The target was a periplasmic divalent cation tolerance protein, possibly just one domain of it. The site spanned helices, loops and strands, with an aromatic patch set among several acidic side chains.

Target sequence: MDSIVLVYTTFSNLEEARAISEELLNKKLIICVNIFPKVNSLYLWKGEIHNSYEIVTIMKSRSDQVDGIIKKIEAMHSYDQPAVIVIPIEKTNKSFTNWVNNVLI

Starting nanobody, numbered sequentially along the chain: QVQLQESGGGLVQAGGSLRLSCAASGSTISKNVMGWYRQAPGKQRELLASIFPSLAANYADSVKDRFTISRDNAKNTVYLQINSLKPEDTAVYYCNSIRYRYPDVYDEYWGQGTQVTVSS

Folding the sequences together gives this model.
Amino acid sequence: MDSIVLVYTTFSNLEEARAISEELLNKKLIICVNIFPKVNSLYLWKGEIHNSYEIVTIMKSRSDQVDGIIKKIEAMHSYDQPAVIVIPIEKTNKSFTNWVNNVLI
Amino acid sequence: QVQLQESGGGLVQAGGSLRLSCAASGSTISKNVMGWYRQAPGKQRELLASIFPSLAANYADSVKDRFTISRDNAKNTVYLQINSLKPEDTAVYYCNSIRYRYPDVYDEYWGQGTQVTVSS
């Protein structure tokens, strides 16, 4: 049984996040996305803590779409090493599951 | 590693148009964020437009309706179409290329610039 997943990734620019999200929606790889336009990012790089602002997206889809989502994001993303993280969902309400299955083929 | 060469500048009358080109060599730019800047005498260099690998583009408010950035990855080239030119657009125009590893970790490359002069 294919499960519902969240897909998390980040961008340096809001217009990039919108363009990639719209491509994924148009290809029916995801059914919806939340875009968080300004998130403070802290991360390690060469042993030092870096601080920057990023755009966060949380996408909703089905587990059988994951490989296609990752491939598309990596192809379009401006980062060399974007984090594309899939979060499996233990449970969701039935009406949401039905909607996902009706939209995604 | 990336070398950038701008062209297409020159003298143009107010109201005219130019198409600036930025040819890249040494590495492909298909994964890079490309930008156009300008610097007028006595002014700070300003960002005019940027274009992402996704083809998302951003524009400074001062040029939003007159300038269009585009890219042709097959030719390893970025363009800036500059329309309805005004004397205040007179500046040296620079191409910029950024290869991001992550938000603030990147390699940055600049061209030598091309002069645009707008006469009244």

All structures and binding changes here were computed, not measured.

Initially, the nanobody's CDR2 lay against target Asn13, Glu15, Glu16, Ile20 and Ser78, while CDR1 reached the target backbone at Glu74 and His77. CDR3 covered the target's aromatic patch (Tyr43, Trp45, His50 and Tyr79) and nearby Asp80. Each variant was made from, and compared with, the best design so far.

K31V with R101K underperformed the starting design in silico. CDR1's Lys31 had hydrogen-bonded to the target backbone, which a valine side chain cannot do, and CDR3's Arg101 had rested against target Trp45 and Asp80. The variant could not be placed reliably, so the responsible replacement was unclear.

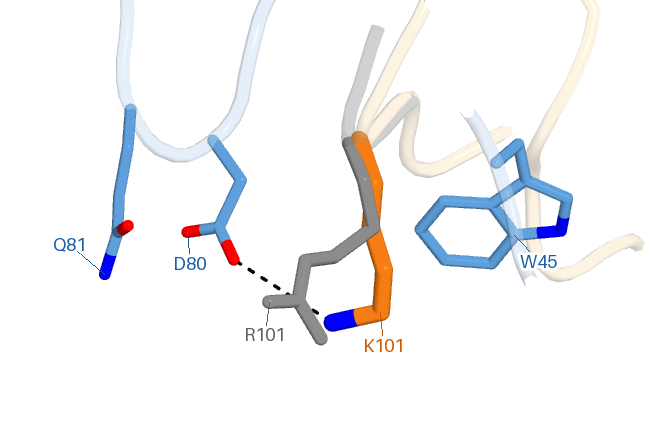
R101K beside target Trp45 and Asp80, with the old side chain gray, the new one orange and target residues blue. Throughout, dashed lines are the polar contacts of just the one model drawn; the description keeps to bonds found in a majority of the models.

P103A improved predicted binding. In CDR3, Pro103 had touched target Tyr43, Ser52, Glu54 and Tyr79. Alanine stayed against Tyr43 and Glu54 and made a backbone hydrogen bond to Tyr79, while binder Arg101 gained a backbone bond with target Asp80. Removing proline's ring frees a backbone NH and may have let the loop settle. Ala103 was carried forward.

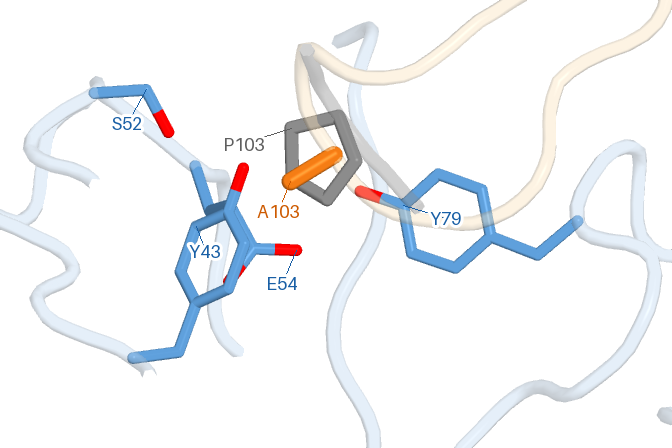
P103A among target Tyr43, Ser52, Glu54 and Tyr79.

Together, V33T, F52T and Y102W greatly reduced predicted binding. Binder Val33 had only grazed target Ser78, but CDR2's Phe52 had covered target Asn13 and Glu16, and CDR3's Tyr102 had sat in the aromatic patch. Losing one ring or enlarging the other could have spoiled the fit, though no dependable pose showed how.

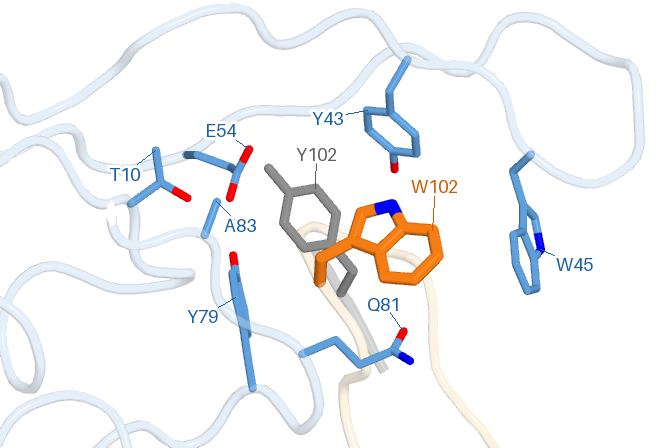
Y102W near target Tyr43, Trp45 and Tyr79.

F52Y with Y100L outperformed the best design so far in silico. Binder Tyr52 kept a ring against target Asn13 and Glu16 and also reached Ser78. In CDR3, Leu100 lost tyrosine's contact with target Ser12 but retained Ser78, Tyr79 and the backbone bond to Asp80, suggesting that an aliphatic side chain sufficed there. Both were kept, although their contributions could not be separated.

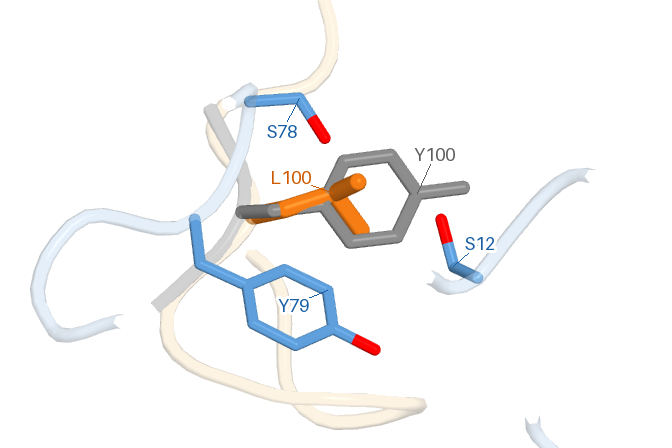
Y100L beside target Ser12, Ser78 and Tyr79.

A variant carrying A56L, R101M and V105I underperformed in silico. CDR2's Leu56 extended from target Glu15 to Glu16, while binder Ser54 and Asn58 lost their contacts with target Ile20 and Glu15. In CDR3, Met101 stayed on target Trp45 but gave up arginine's salt bridge to Asp80, and Ile105 kept valine's partners. New hydrogen bonds elsewhere apparently did not make up the difference.

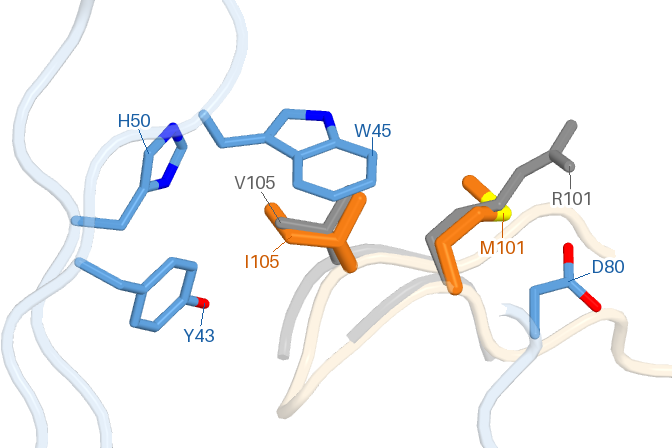
R101M and V105I with target Tyr43, Trp45, His50 and Asp80.

A56L alone reduced predicted binding sharply. Leucine again reached target Glu16, and the same neighboring contacts with Ile20 and Glu15 disappeared, so its bulk probably displaced CDR2. The milder loss in the previous variant suggested that R101M and V105I together had offset some of the damage.

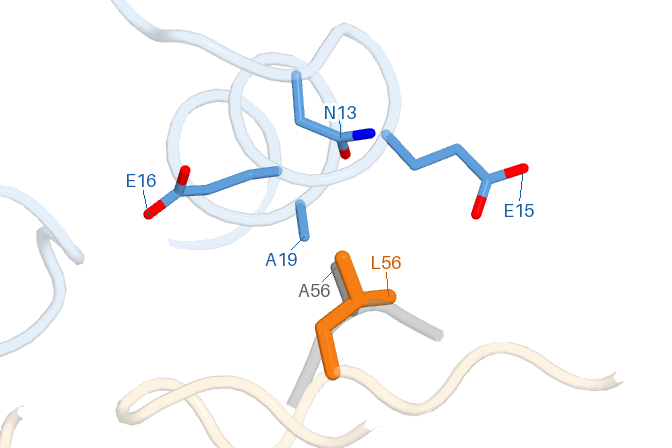
A56L near target Asn13, Glu15, Glu16 and Ala19.

With R99E, R101T and Y102S, predicted binding was greatly reduced. CDR3's Arg99 and Arg101 had both formed salt bridges with target Asp80. The variant, which had no reliable pose, removed both positive charges, introduced a potentially repulsive carboxylate and took binder Tyr102's ring out of the aromatic patch.

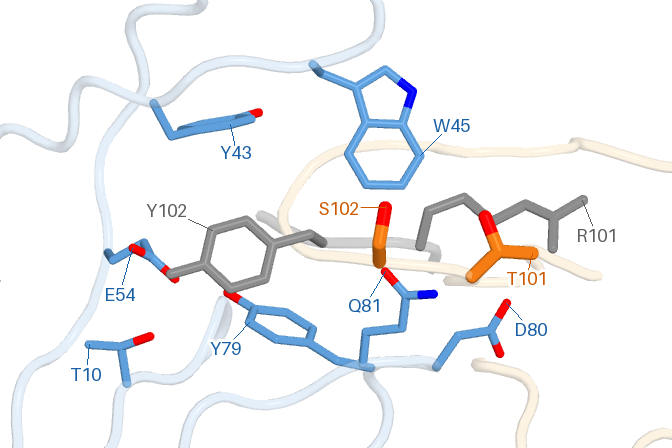
Y102S and R101T laid onto the earlier design's pose, near target Tyr43, Trp45, Tyr79 and Asp80.

The combination of N58F, D104S and V105I underperformed in silico. CDR2's Asn58 had touched target Glu15, whereas phenylalanine found no consistent partner. CDR3's Ser104 preserved aspartate's hydrogen bonds to target Tyr43 but lost contact with Ser52. Binder Ile105 again kept valine's contacts, making the other replacements the likelier causes.

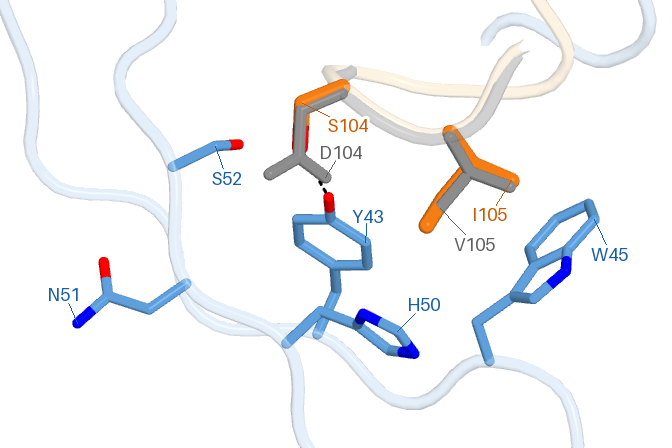
V105I and D104S beside target Tyr43, Trp45, His50 and Ser52.

Y52N, P53F and Y102Q together reduced predicted binding steeply. Binder Tyr52 and Pro53 had both met target Ser78, and binder Tyr102 had contacted target Tyr43, Trp45, Glu54 and Tyr79. Amides probably could not replace the broad faces of those rings, and phenylalanine may have reshaped CDR2, but the modelled complex was too uncertain to tell.

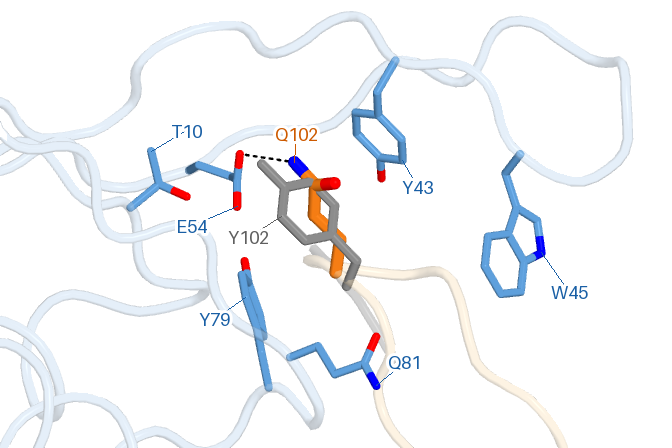
Y102Q among target Tyr43, Trp45, Glu54 and Tyr79.

A variant carrying R101M, A103P and V105I outperformed the best design so far in silico. Binder Met101 lay against target Trp45 and Asp80, without the former salt bridge or backbone bond. The restored Pro103 touched target Ser12, Ser52, Glu54 and Tyr79, and binder Ile105 stayed on target Tyr43, Trp45 and His50. Binder Asp104 gained a hydrogen bond to target His50 while losing its backbone bond to Tyr43.

Since alanine had beaten proline earlier, the preference at that position may have depended on its neighbors, or the two hydrophobic replacements may have outweighed a cost of proline. All three were carried forward.

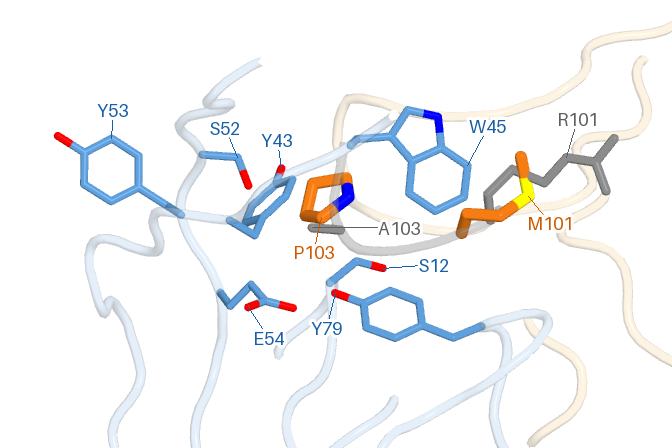
A103P and R101M with target Ser12, Trp45, Ser52, Glu54 and Tyr79.

V33N, Y52Q and I105M underperformed by a wide margin in silico. Binder Val33's contact had been marginal, so more plausible causes were losing Tyr52's ring from CDR2 or setting a flexible methionine where branched Ile105 had met the target's aromatics. No trustworthy pose was available to check this.

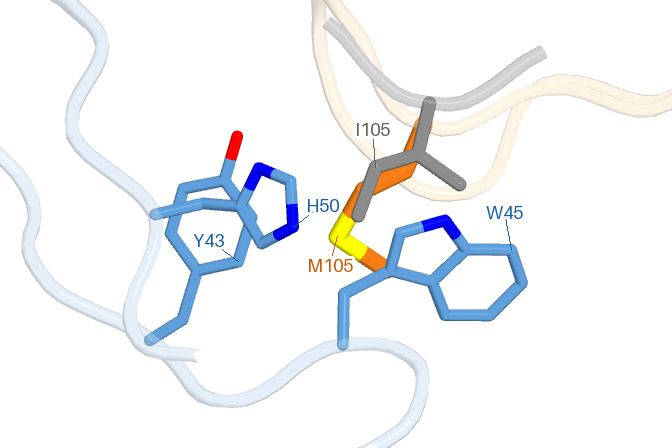
I105M near target Tyr43, Trp45 and His50.

S54Y, R99H and I105F greatly reduced predicted binding and left the binder's placement uncertain. Small binder Ser54 had fitted against target Ile20, so tyrosine may have crowded that spot, as phenylalanine may have in the aromatic patch. Histidine, shorter and mostly neutral, was unlikely to reproduce binder Arg99's salt bridge with target Asp80.

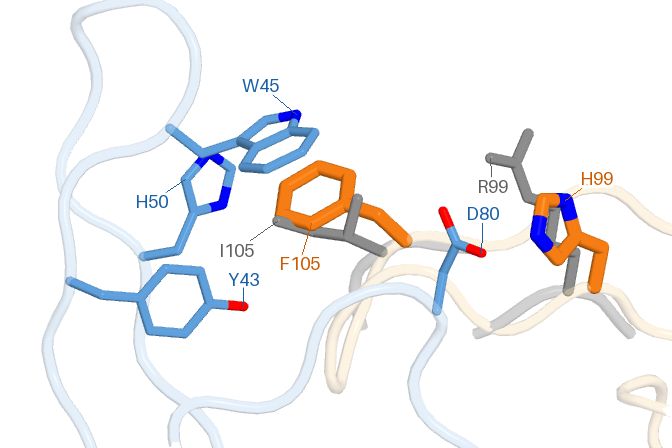
I105F and R99H beside target Tyr43, Trp45, His50 and Asp80.

After K31H and I105Y, predicted binding was much reduced. Binder His31 touched target Ala75 in place of lysine's hydrogen bonds to the Glu74 and His77 backbone. Binder Tyr105 retained only target Trp45, losing Tyr43 and His50, and binder Asp104's bond to His50 also disappeared. The larger ring apparently fitted this patch less well than isoleucine.

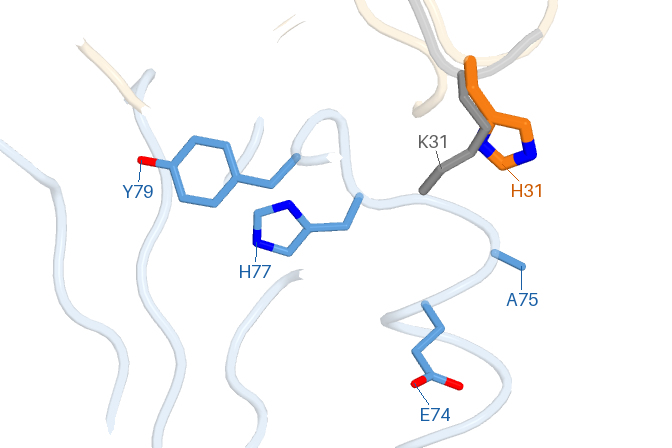
K31H near target Glu74, Ala75 and His77.

L100R with Y102H underperformed heavily in silico. Both binder residues kept their predecessors' partners, so their direct contacts did not explain the drop, though nearby Pro103 and Asp104 shifted theirs. Placing a charge beside target Tyr79, or a smaller, more polar ring against Tyr43 and Trp45, may have carried a desolvation cost.

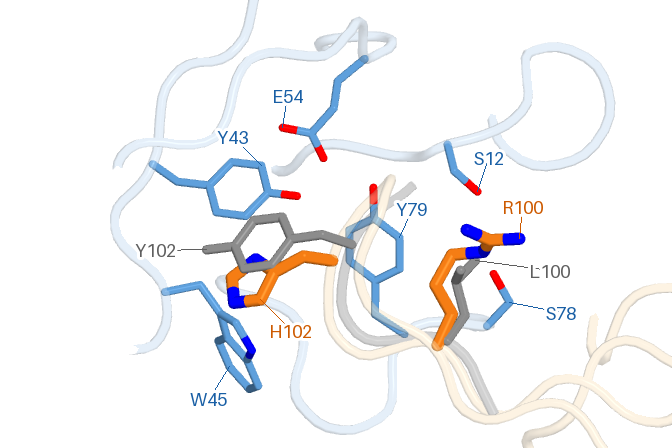
L100R and Y102H with target Tyr43, Trp45, Ser78 and Tyr79.

Pairing Y52S with D104V sharply reduced predicted binding, and no credible pose emerged. Serine lacked the ring that had covered target Asn13, Glu16 and Ser78, while valine's side chain could not supply aspartate's hydrogen bonds to target Tyr43 and His50. Either loss could have mattered.

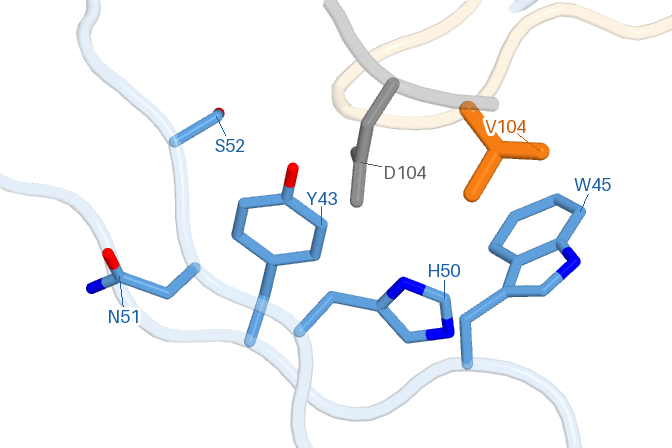
D104V laid onto the earlier design's pose, near target Tyr43, His50 and Ser52.

L100A underperformed in silico. Alanine preserved the backbone hydrogen bond with target Asp80 but no longer reached Tyr79. This single replacement suggested that leucine's nonpolar contact added something beyond the backbone pairing.

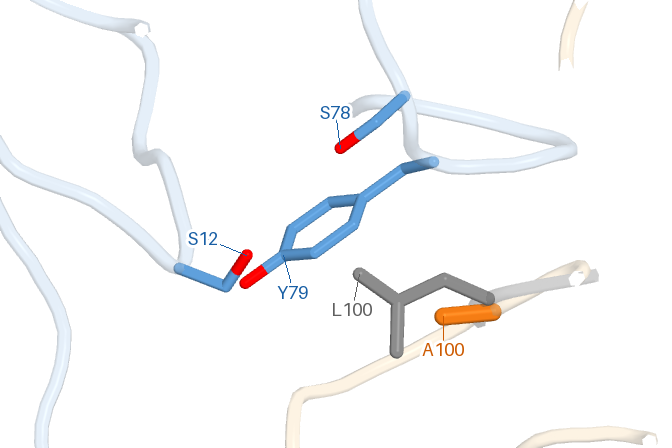
L100A beside target Ser12, Ser78 and Tyr79.

S54D greatly reduced predicted binding. Aspartate touched target Met76 instead of Ile20, binder Tyr52 came off target Asn13 and Glu16, and binder Ala56 left target Glu15. A carboxylate near both a hydrophobic residue and a glutamate probably pushed CDR2 away from that helix.

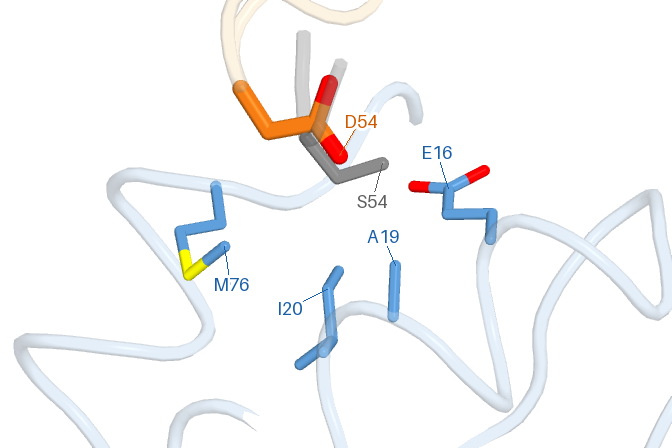
S54D among target Glu16, Ala19, Ile20 and Met76.

S54R with D104F underperformed severely in silico, without a dependable pose. Arginine's charge might have suited the nearby target glutamates, but it was probably too large for serine's place against Ile20. Phenylalanine also removed the carboxylate that had bonded to target Tyr43 and His50.

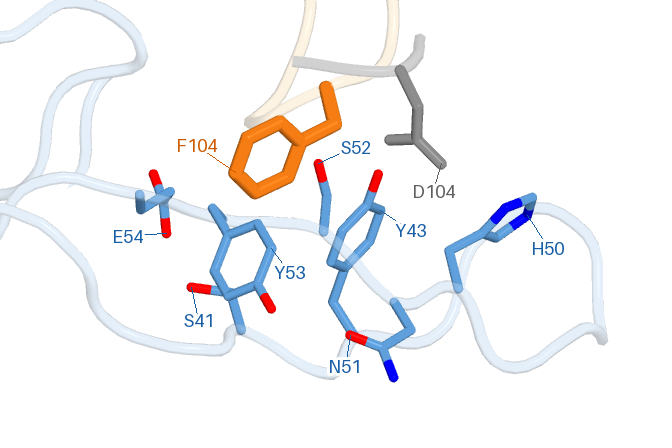
D104F near target Tyr43, His50 and Ser52.

With Y52V and S54T, predicted binding was greatly reduced. Valine offered little of tyrosine's reach across target Asn13, Glu16 and Ser78, and threonine added a methyl group where serine had met target Ile20. The variant could not be positioned with confidence, and whether threonine alone would be tolerated remained open.

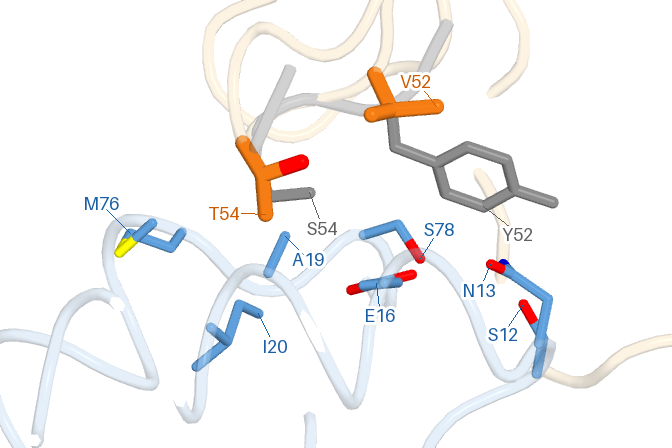
S54T and Y52V with target Asn13, Glu16, Ile20 and Ser78.

The best design overall carried F52Y, Y100L, R101M and V105I, with binder position 103 back at proline. It far outperformed the start in silico, and its predicted interface was moderately confident.

Final sequence: QVQLQESGGGLVQAGGSLRLSCAASGSTISKNVMGWYRQAPGKQRELLASIYPSLAANYADSVKDRFTISRDNAKNTVYLQINSLKPEDTAVYYCNSIRLMYPDIYDEYWGQGTQVTVSS

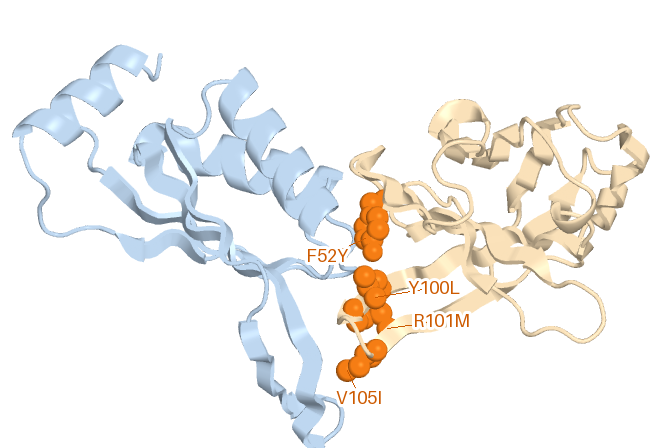
The final complex, with the target pale blue, the binder pale orange and side chains differing from the start as orange spheres.

The predictions favored a CDR3 that laid hydrophobic side chains over the target's aromatics: Leu100 on Tyr79, Met101 on Trp45, and Tyr102 and Ile105 on Tyr43 and Trp45. Proline or alanine served at binder position 103, apparently depending on context. The binder's polar anchors were Lys31 to the target backbone, Arg99 to target Asp80, and Asp104 to target Tyr43 and His50, though none was replaced in isolation. In CDR2, the predictions favored an aromatic ring at 52 and small, neutral residues at 54 and 56.

The clearest things to avoid in the binder, judging from single replacements, were bulk at 56, negative charge at 54 and a side chain at 100 too short to reach target Tyr79. Combined replacements also argued, less directly, against losing the ring at 52, replacing Tyr102 or putting an aromatic at 105.